# Shaping a nanobody against SdhE

The target was SdhE, a small FAD assembly factor from an Alphaproteobacteria bacterium. Its largely helical site combined an acidic stretch, a neighbouring hydrophobic patch and a polar edge. The binder was a 113-residue nanobody.

Target sequence: MSESQQDKVRRLIYQSCYTGTRETDTLLCQFAKDTLSDMDETELNSYEDLLELGDPAIWGIVSGQLETPANFNRLALDRLITHVKSRQ

Starting nanobody: QVQLQESGGGLVQAGGSLRLSCAASGNISSIRGMGWYRQAPGKEREFVAAISSKGATYYADSVKGRFTISRDNAKNTVYLQMNSLKPEDTAVYYCASLRYQYWGQGTQVTVSS

Backbone model:
Amino acid sequence: MSESQQDKVRRLIYQSCYTGTRETDTLLCQFAKDTLSDMDETELNSYEDLLELGDPAIWGIVSGQLETPANFNRLALDRLITHVKSRQ
Amino acid sequence: QVQLQESGGGLVQAGGSLRLSCAASGNISSIRGMGWYRQAPGKEREFVAAISSKGATYYADSVKGRFTISRDNAKNTVYLQMNSLKPEDTAVYYCASLRYQYWGQGTQVTVSS
């Protein structure tokens, strides 16, 4: 893979801000701008996998309505859940 | 722009099997994860299965062990193999390109008892 970590961060921020539902983009955009540049490669891959589950699954997991898949790396998800709770 | 087309739905008896296909066309280089959702009458659309761009697969608990999602990148097609079907699986099944909010028109699956 030839994508640099810096380029991956930029791509994932873009994907967080602009490519989903309006409501989910609002949440994920702020999280990504605040957090992704501080993530290591393993955390970034976890976040990429989270985005690829799709907005309904993301909302279901974050709200507690849907259980996380058993083999899912939770590193970025746990940080997102903390971020959501801190806004309340 | 991406177009998604589902096929393979139909009427099947309980215990039977169906394979759904979702063919993607258009600007397919922008597609990463793909998945299946379903909606029964009077219910909210619910997650069924997803496959990441890296090939990782995820399933709702209600279908785990019975449904298998797979991907043929050469054909830009995602499949949902549905085994041991139950009347509760009756729904319109939608293919989606996850995150970019592209959705197919849906294909009806009806499981008779």

Computation, rather than experiment, supplied every structure and binding outcome described here. Residues are numbered sequentially along each chain, not by an antibody scheme. Each step mutated the parent sequence, meaning the best nanobody so far.

At the start, the nanobody's Arg32 (CDR1) and Lys54 (CDR2) faced the target's acidic Glu48, Asp49 and Glu52. CDR2 also met the hydrophobic patch around the target's Leu53, while CDR3 reached the polar edge near its Gln15 and Thr19.

## CDR2 and the hydrophobic patch

The Y58A variant showed far better predicted binding. In CDR2, Tyr58 had rested against the target's Leu53, Pro69 and Phe72, whereas alanine only grazed its Leu53 and Ala57. The nanobody shifted, bringing its Ala50 against the target's Leu53 and letting its Ser52 hydrogen-bond to the target's Asp49. The ring may have been propping CDR2 away from a better fit. Y58A was carried forward.

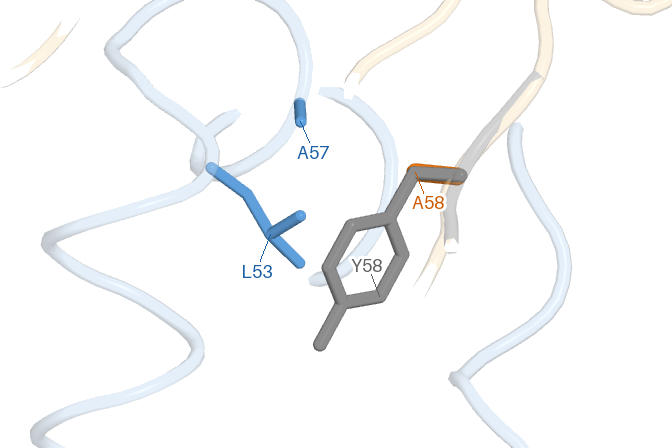
Y58A near the target's Leu53 and Ala57, with the old binder overlaid on the new pose, the old side chain gray, the new one orange and target residues blue. Throughout, dashed lines are the polar contacts of just the one model drawn; the text goes by what most predictions agree on, which may be fewer bonds.

## The loops around the acidic stretch

Versus the parent sequence, R32N + G33T + K54Y + G55D was predicted to be a much weaker binder. The nanobody's Arg32 and Lys54 had formed salt bridges with the target's Glu48 and, for the lysine, Asp49. In a different pose, Thr33 hydrogen-bonded to the target's Glu52 and Tyr54 to its Leu53 backbone, while the new aspartate found no lasting partner. Losing two positive charges and adding a negative one probably suited this acidic surface poorly.

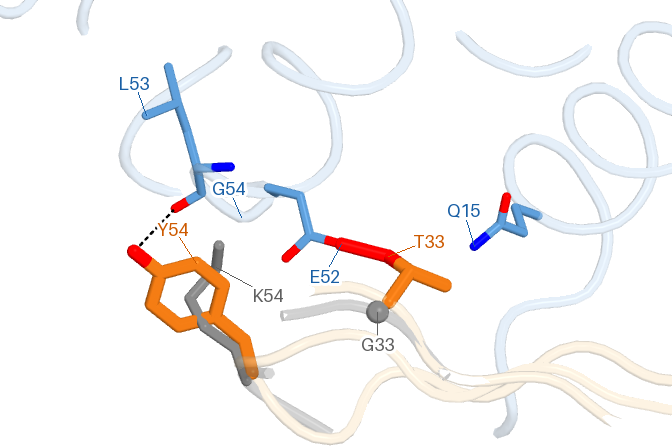
K54Y and G33T near the target's Glu52, Leu53 and Gly54, with the old binder overlaid on the new pose.

Under G33A + S53N + L98E + R99I, modelled binding was far worse, and the nanobody could not be placed reliably. Its Gly33, Ser53 and Leu98 had all met the target's Glu52, the serine through hydrogen bonds, while Arg99 only brushed the polar edge. A glutamate so near that acid could have been repelled, but no single mutation could be blamed.

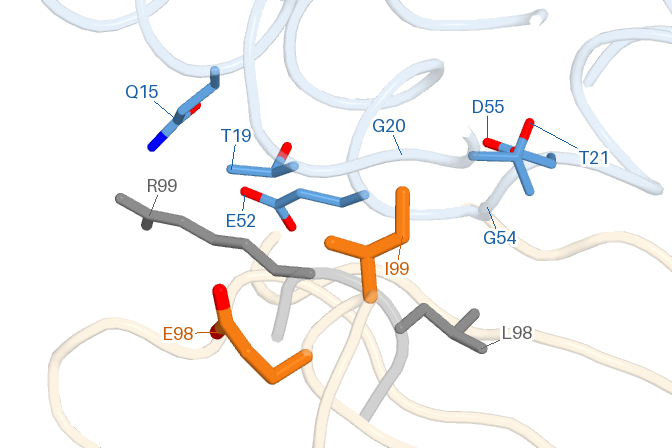
R99I and L98E near the target's Thr19, Glu52 and Asp55, with the variant overlaid on the earlier pose.

The G33H variant's affinity was estimated to be far below that of the parent sequence. Gly33 in CDR1 had only skimmed the target's Glu52, yet histidine alone left no trustworthy binding arrangement. Glycine may have mattered by leaving room, or by allowing a backbone shape that other residues disfavor.

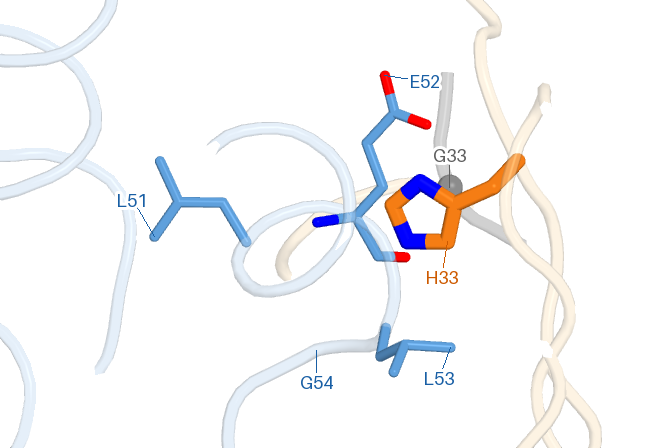
G33H near the target's Leu51, Glu52 and Leu53.

Binding-wise, I51L + R99T was predicted to be impaired. Nanobody position 51 grazed the target's Leu53 with either side chain. In CDR3, Thr99 sat against the target's Gln15, which arginine had only brushed. Although the nanobody gained contacts with the target's Leu66 and Phe72, its Ser52 stopped nestling against the target's Asp49 and Glu52, suggesting a looser hold on the acidic stretch.

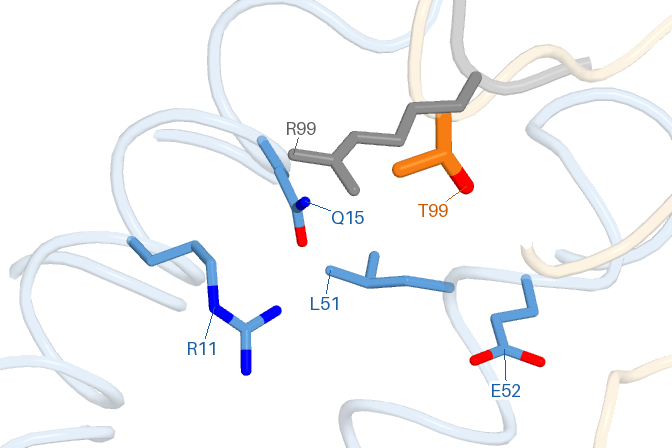
R99T near the target's Arg11, Gln15, Leu51 and Glu52.

Introduced into the nanobody, G33Y + K54R severely compromised predicted affinity. Tyr33 pressed on the target's Glu52, while Arg54 kept the lysine's salt bridge to the target's Asp49 but lost the one to Glu48. Given the histidine result, filling position 33 was the likelier culprit.

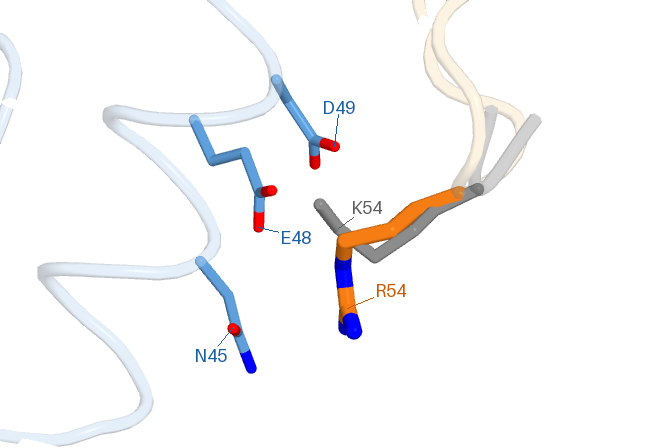
K54R near the target's Asn45, Glu48 and Asp49.

## CDR2 and CDR3 on either side of the target's Leu53

The A50S + K54R + A58N + L98H variant showed much poorer predicted binding. The nanobody's Ser50 made less contact with the target's Leu53 than alanine had, and Asn58 reached the same Leu53, Pro69 and Phe72 as the original tyrosine. Arg54 again bridged only to the target's Asp49, and His98 lay against its Glu52 and Gly54. The pose moved and the nanobody's Phe47 left the target's Pro56, perhaps because two small residues had become larger and polar beside a hydrophobic patch.

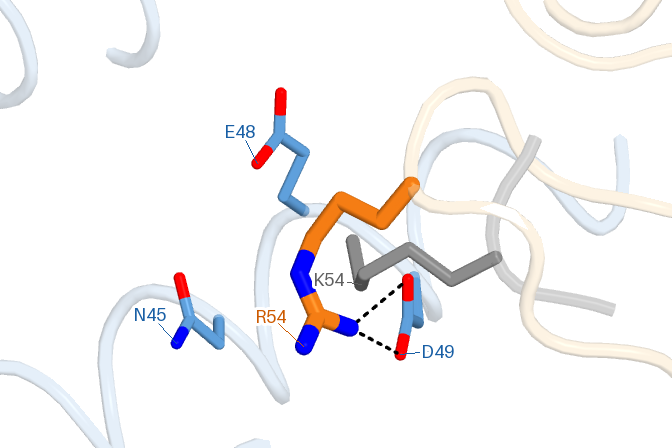
K54R beside the target's Asn45, Glu48 and Asp49.

Against the parent sequence, S52G + K54Y + A56F + Y100K was expected to bind far more weakly, and no dependable pose emerged. The nanobody's Ser52, Lys54 and Ala56 had surrounded the target's Asp49, supplying a hydrogen bond, a salt bridge and a snug contact, while Tyr100 had no regular partner. Dismantling that cluster plausibly explained the loss.

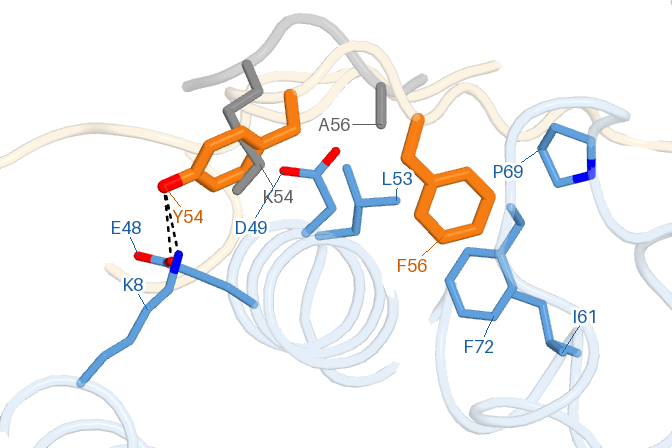
A56F and K54Y near the target's Glu48, Asp49, Pro69 and Phe72.

With R32A + R99H, computed binding was worse. Ala32 still touched the target's Glu52 but could not replace arginine's salt bridge to Glu48. His99 made fuller contact with the target's Gln15 and Thr19, yet the nanobody's unchanged Lys54 lost both its salt bridges. Weaker charge pairing was a likely cause.

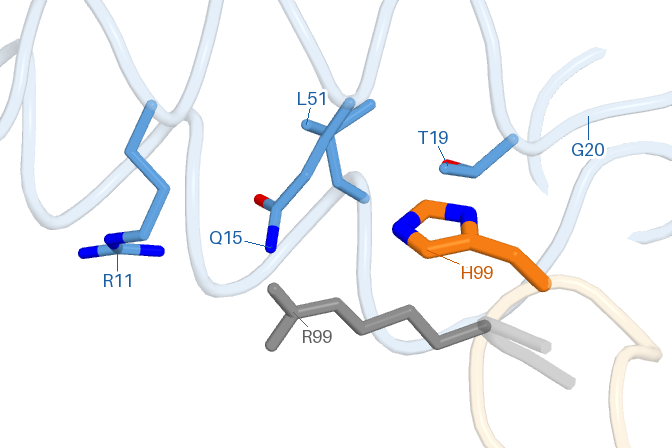
R99H near the target's Gln15, Thr19 and Leu51.

The estimated affinity of S53V + L98N exceeded that of the parent sequence. The nanobody's Val53 kept the backbone hydrogen bond to the target's Glu52, trading serine's side-chain bond for nonpolar contact. In CDR3, Leu98 had simply leaned on that glutamate, whereas Asn98 hydrogen-bonded to the backbone of the target's Glu52 and Leu53. An amide suits exposed backbone and may have helped, though neither mutation was tested alone. Both were carried forward.

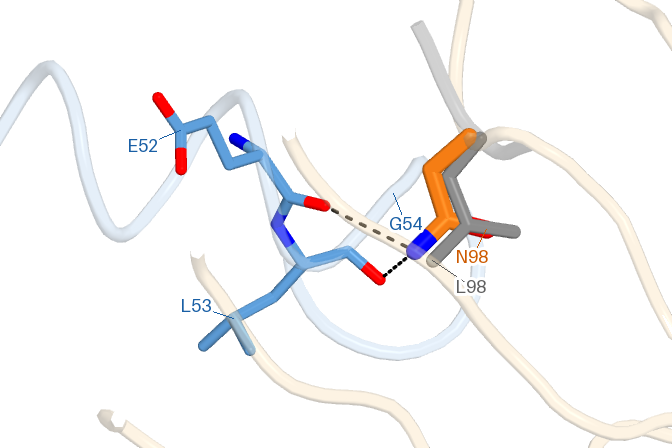
L98N near the target's Glu52, Leu53 and Gly54.

## The CDR2 strand facing the target's Pro69

For A56I, predicted binding was impaired. Isoleucine retained alanine's contacts with the target's Asp49 and Pro69 and added Phe72, but the nanobody's Lys54 lost its salt bridge to Asp49. The branched side chain may have disturbed that neighbouring charge pair.

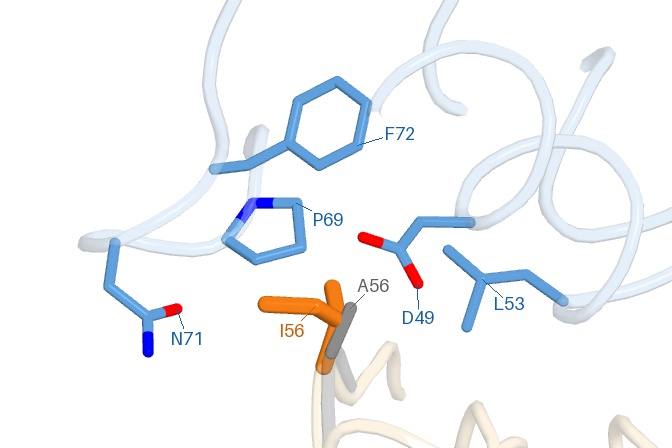
A56I near the target's Asp49, Pro69 and Phe72.

Placed in the parent sequence, A58F cut modelled affinity sharply. Where alanine had made only light contacts, the ring lay against the target's Ala57, Leu66 and Pro69. The pose shifted, pulling the nanobody's Phe47 off the target's Pro56 and Ala57, and its Ala50 off the target's Leu53. Since phenylalanine lacks tyrosine's hydroxyl, bulk looked like the problem with both rings.

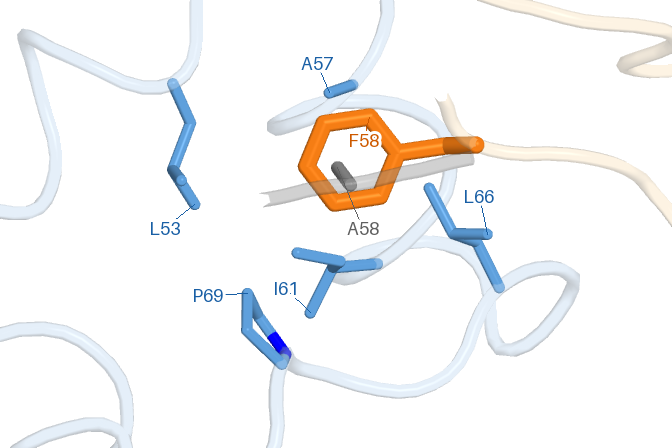
A58F near the target's Leu53, Ala57, Leu66 and Pro69.

## CDR1, CDR2 and the polar edge

The R32Y + T57L variant showed poorer predicted binding. Arg32 had been forming salt bridges with the target's Glu48 and Glu52, and tyrosine merely rested on the latter. Nanobody position 57 skimmed the target's Leu53 and Pro69 before and after, so the lost charge was the more plausible explanation.

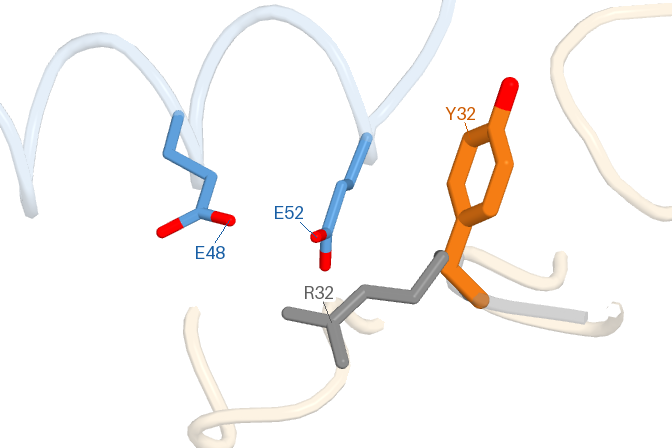
R32Y near the target's Glu48 and Glu52.

Versus the parent sequence, I28T + V53S + K54R + Y100S was predicted to be the stronger binder. The restored Ser53 regained its side-chain hydrogen bond to the target's Glu52. Arg54 lay along the target's Asn45 and bridged to Asp49, giving up Glu48. Nanobody position 28 stayed out of steady contact, and Ser100 lost tyrosine's hydrogen bond to the target's Gln15. The nanobody also lost Asn98's hydrogen bonds to the target backbone and Arg32's bridge to the target's Glu52, so the contacts did not readily explain the gain. All four mutations were carried forward.

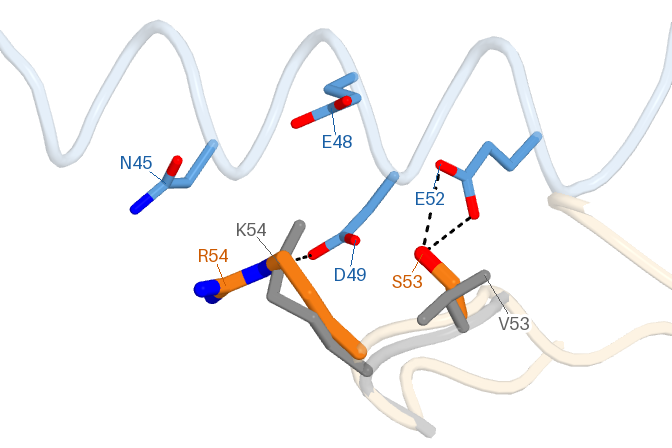
K54R and V53S near the target's Asn45, Glu48, Asp49 and Glu52.

Under G33L + M34Q + A58N + R99N, computed binding was far worse, with no credible placement on the target. The nanobody's Gly33 and Met34 had brushed the target's Glu52, and its Ala58 had sat on the target's Leu53. Arg99 had by now been hydrogen-bonding to the target's Thr19 and Gln15 backbone and pairing with its Asp55. Losing that network and enlarging two small residues could each have contributed.

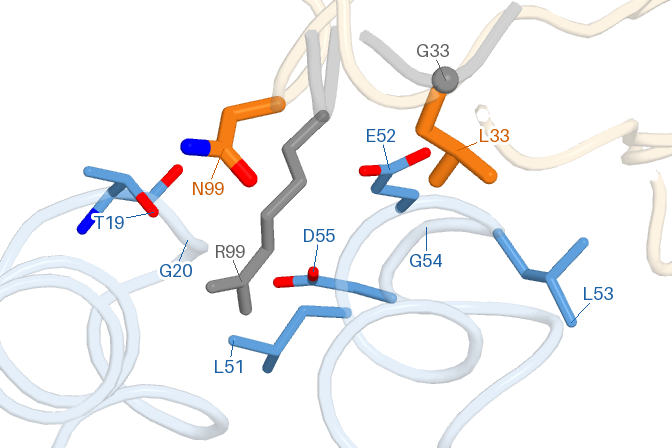
R99N and G33L near the target's Thr19, Glu52 and Asp55, with the variant overlaid on the earlier pose.

The I51V variant's affinity was estimated to be close to that of the parent sequence, which was retained. Both side chains only grazed the target's Leu53, so one carbon fewer apparently mattered little.

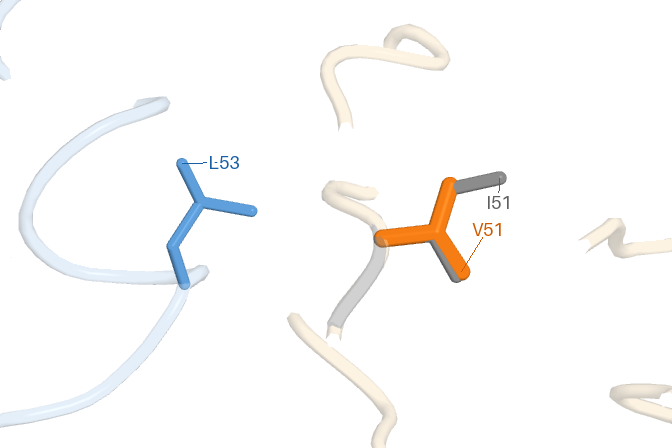
I51V near the target's Leu53.

## The whole interface

The best design differed from the start by I28T + K54R + Y58A + L98N + Y100S. It was predicted to bind far better than the starting nanobody, with a confidently modelled interface.

Final nanobody: QVQLQESGGGLVQAGGSLRLSCAASGNTSSIRGMGWYRQAPGKEREFVAAISSRGATAYADSVKGRFTISRDNAKNTVYLQMNSLKPEDTAVYYCASNRSQYWGQGTQVTVSS

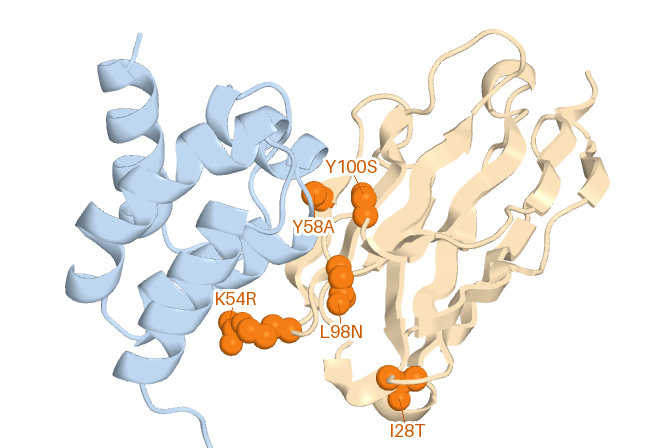
The final complex, with the target pale blue, the nanobody pale orange and side chains that differ from the start shown as orange spheres.

At the acidic stretch, the predictions favored positive charges and small hydrogen-bond donors. The nanobody's Arg32 paired with the target's Glu48, and lysine or arginine at its position 54 with the target's Asp49. Its Ser52 and Ser53 hydrogen-bonded to the target's Asp49 and Glu52, respectively, though valine also served at 53.

In CDR3, they favored Arg99, which reached the target's Gln15, Thr19 and Asp55, and perhaps asparagine at 98. Every variant lacking the nanobody's Arg32 or Arg99 fared worse, although always with other mutations present.

At the hydrophobic patch, they favored alanines at nanobody positions 50, 56 and 58, most clearly the last. These seemed to let framework Tyr37 and Phe47 settle on the target's Pro56, with framework Lys64 pairing with the target's Glu67 nearby.

The predictions argued against replacing the nanobody's Gly33, putting a ring at its position 58, enlarging position 56 or removing positive charge opposite the acids. Extra contact from a bigger side chain often came at the expense of the surrounding fit.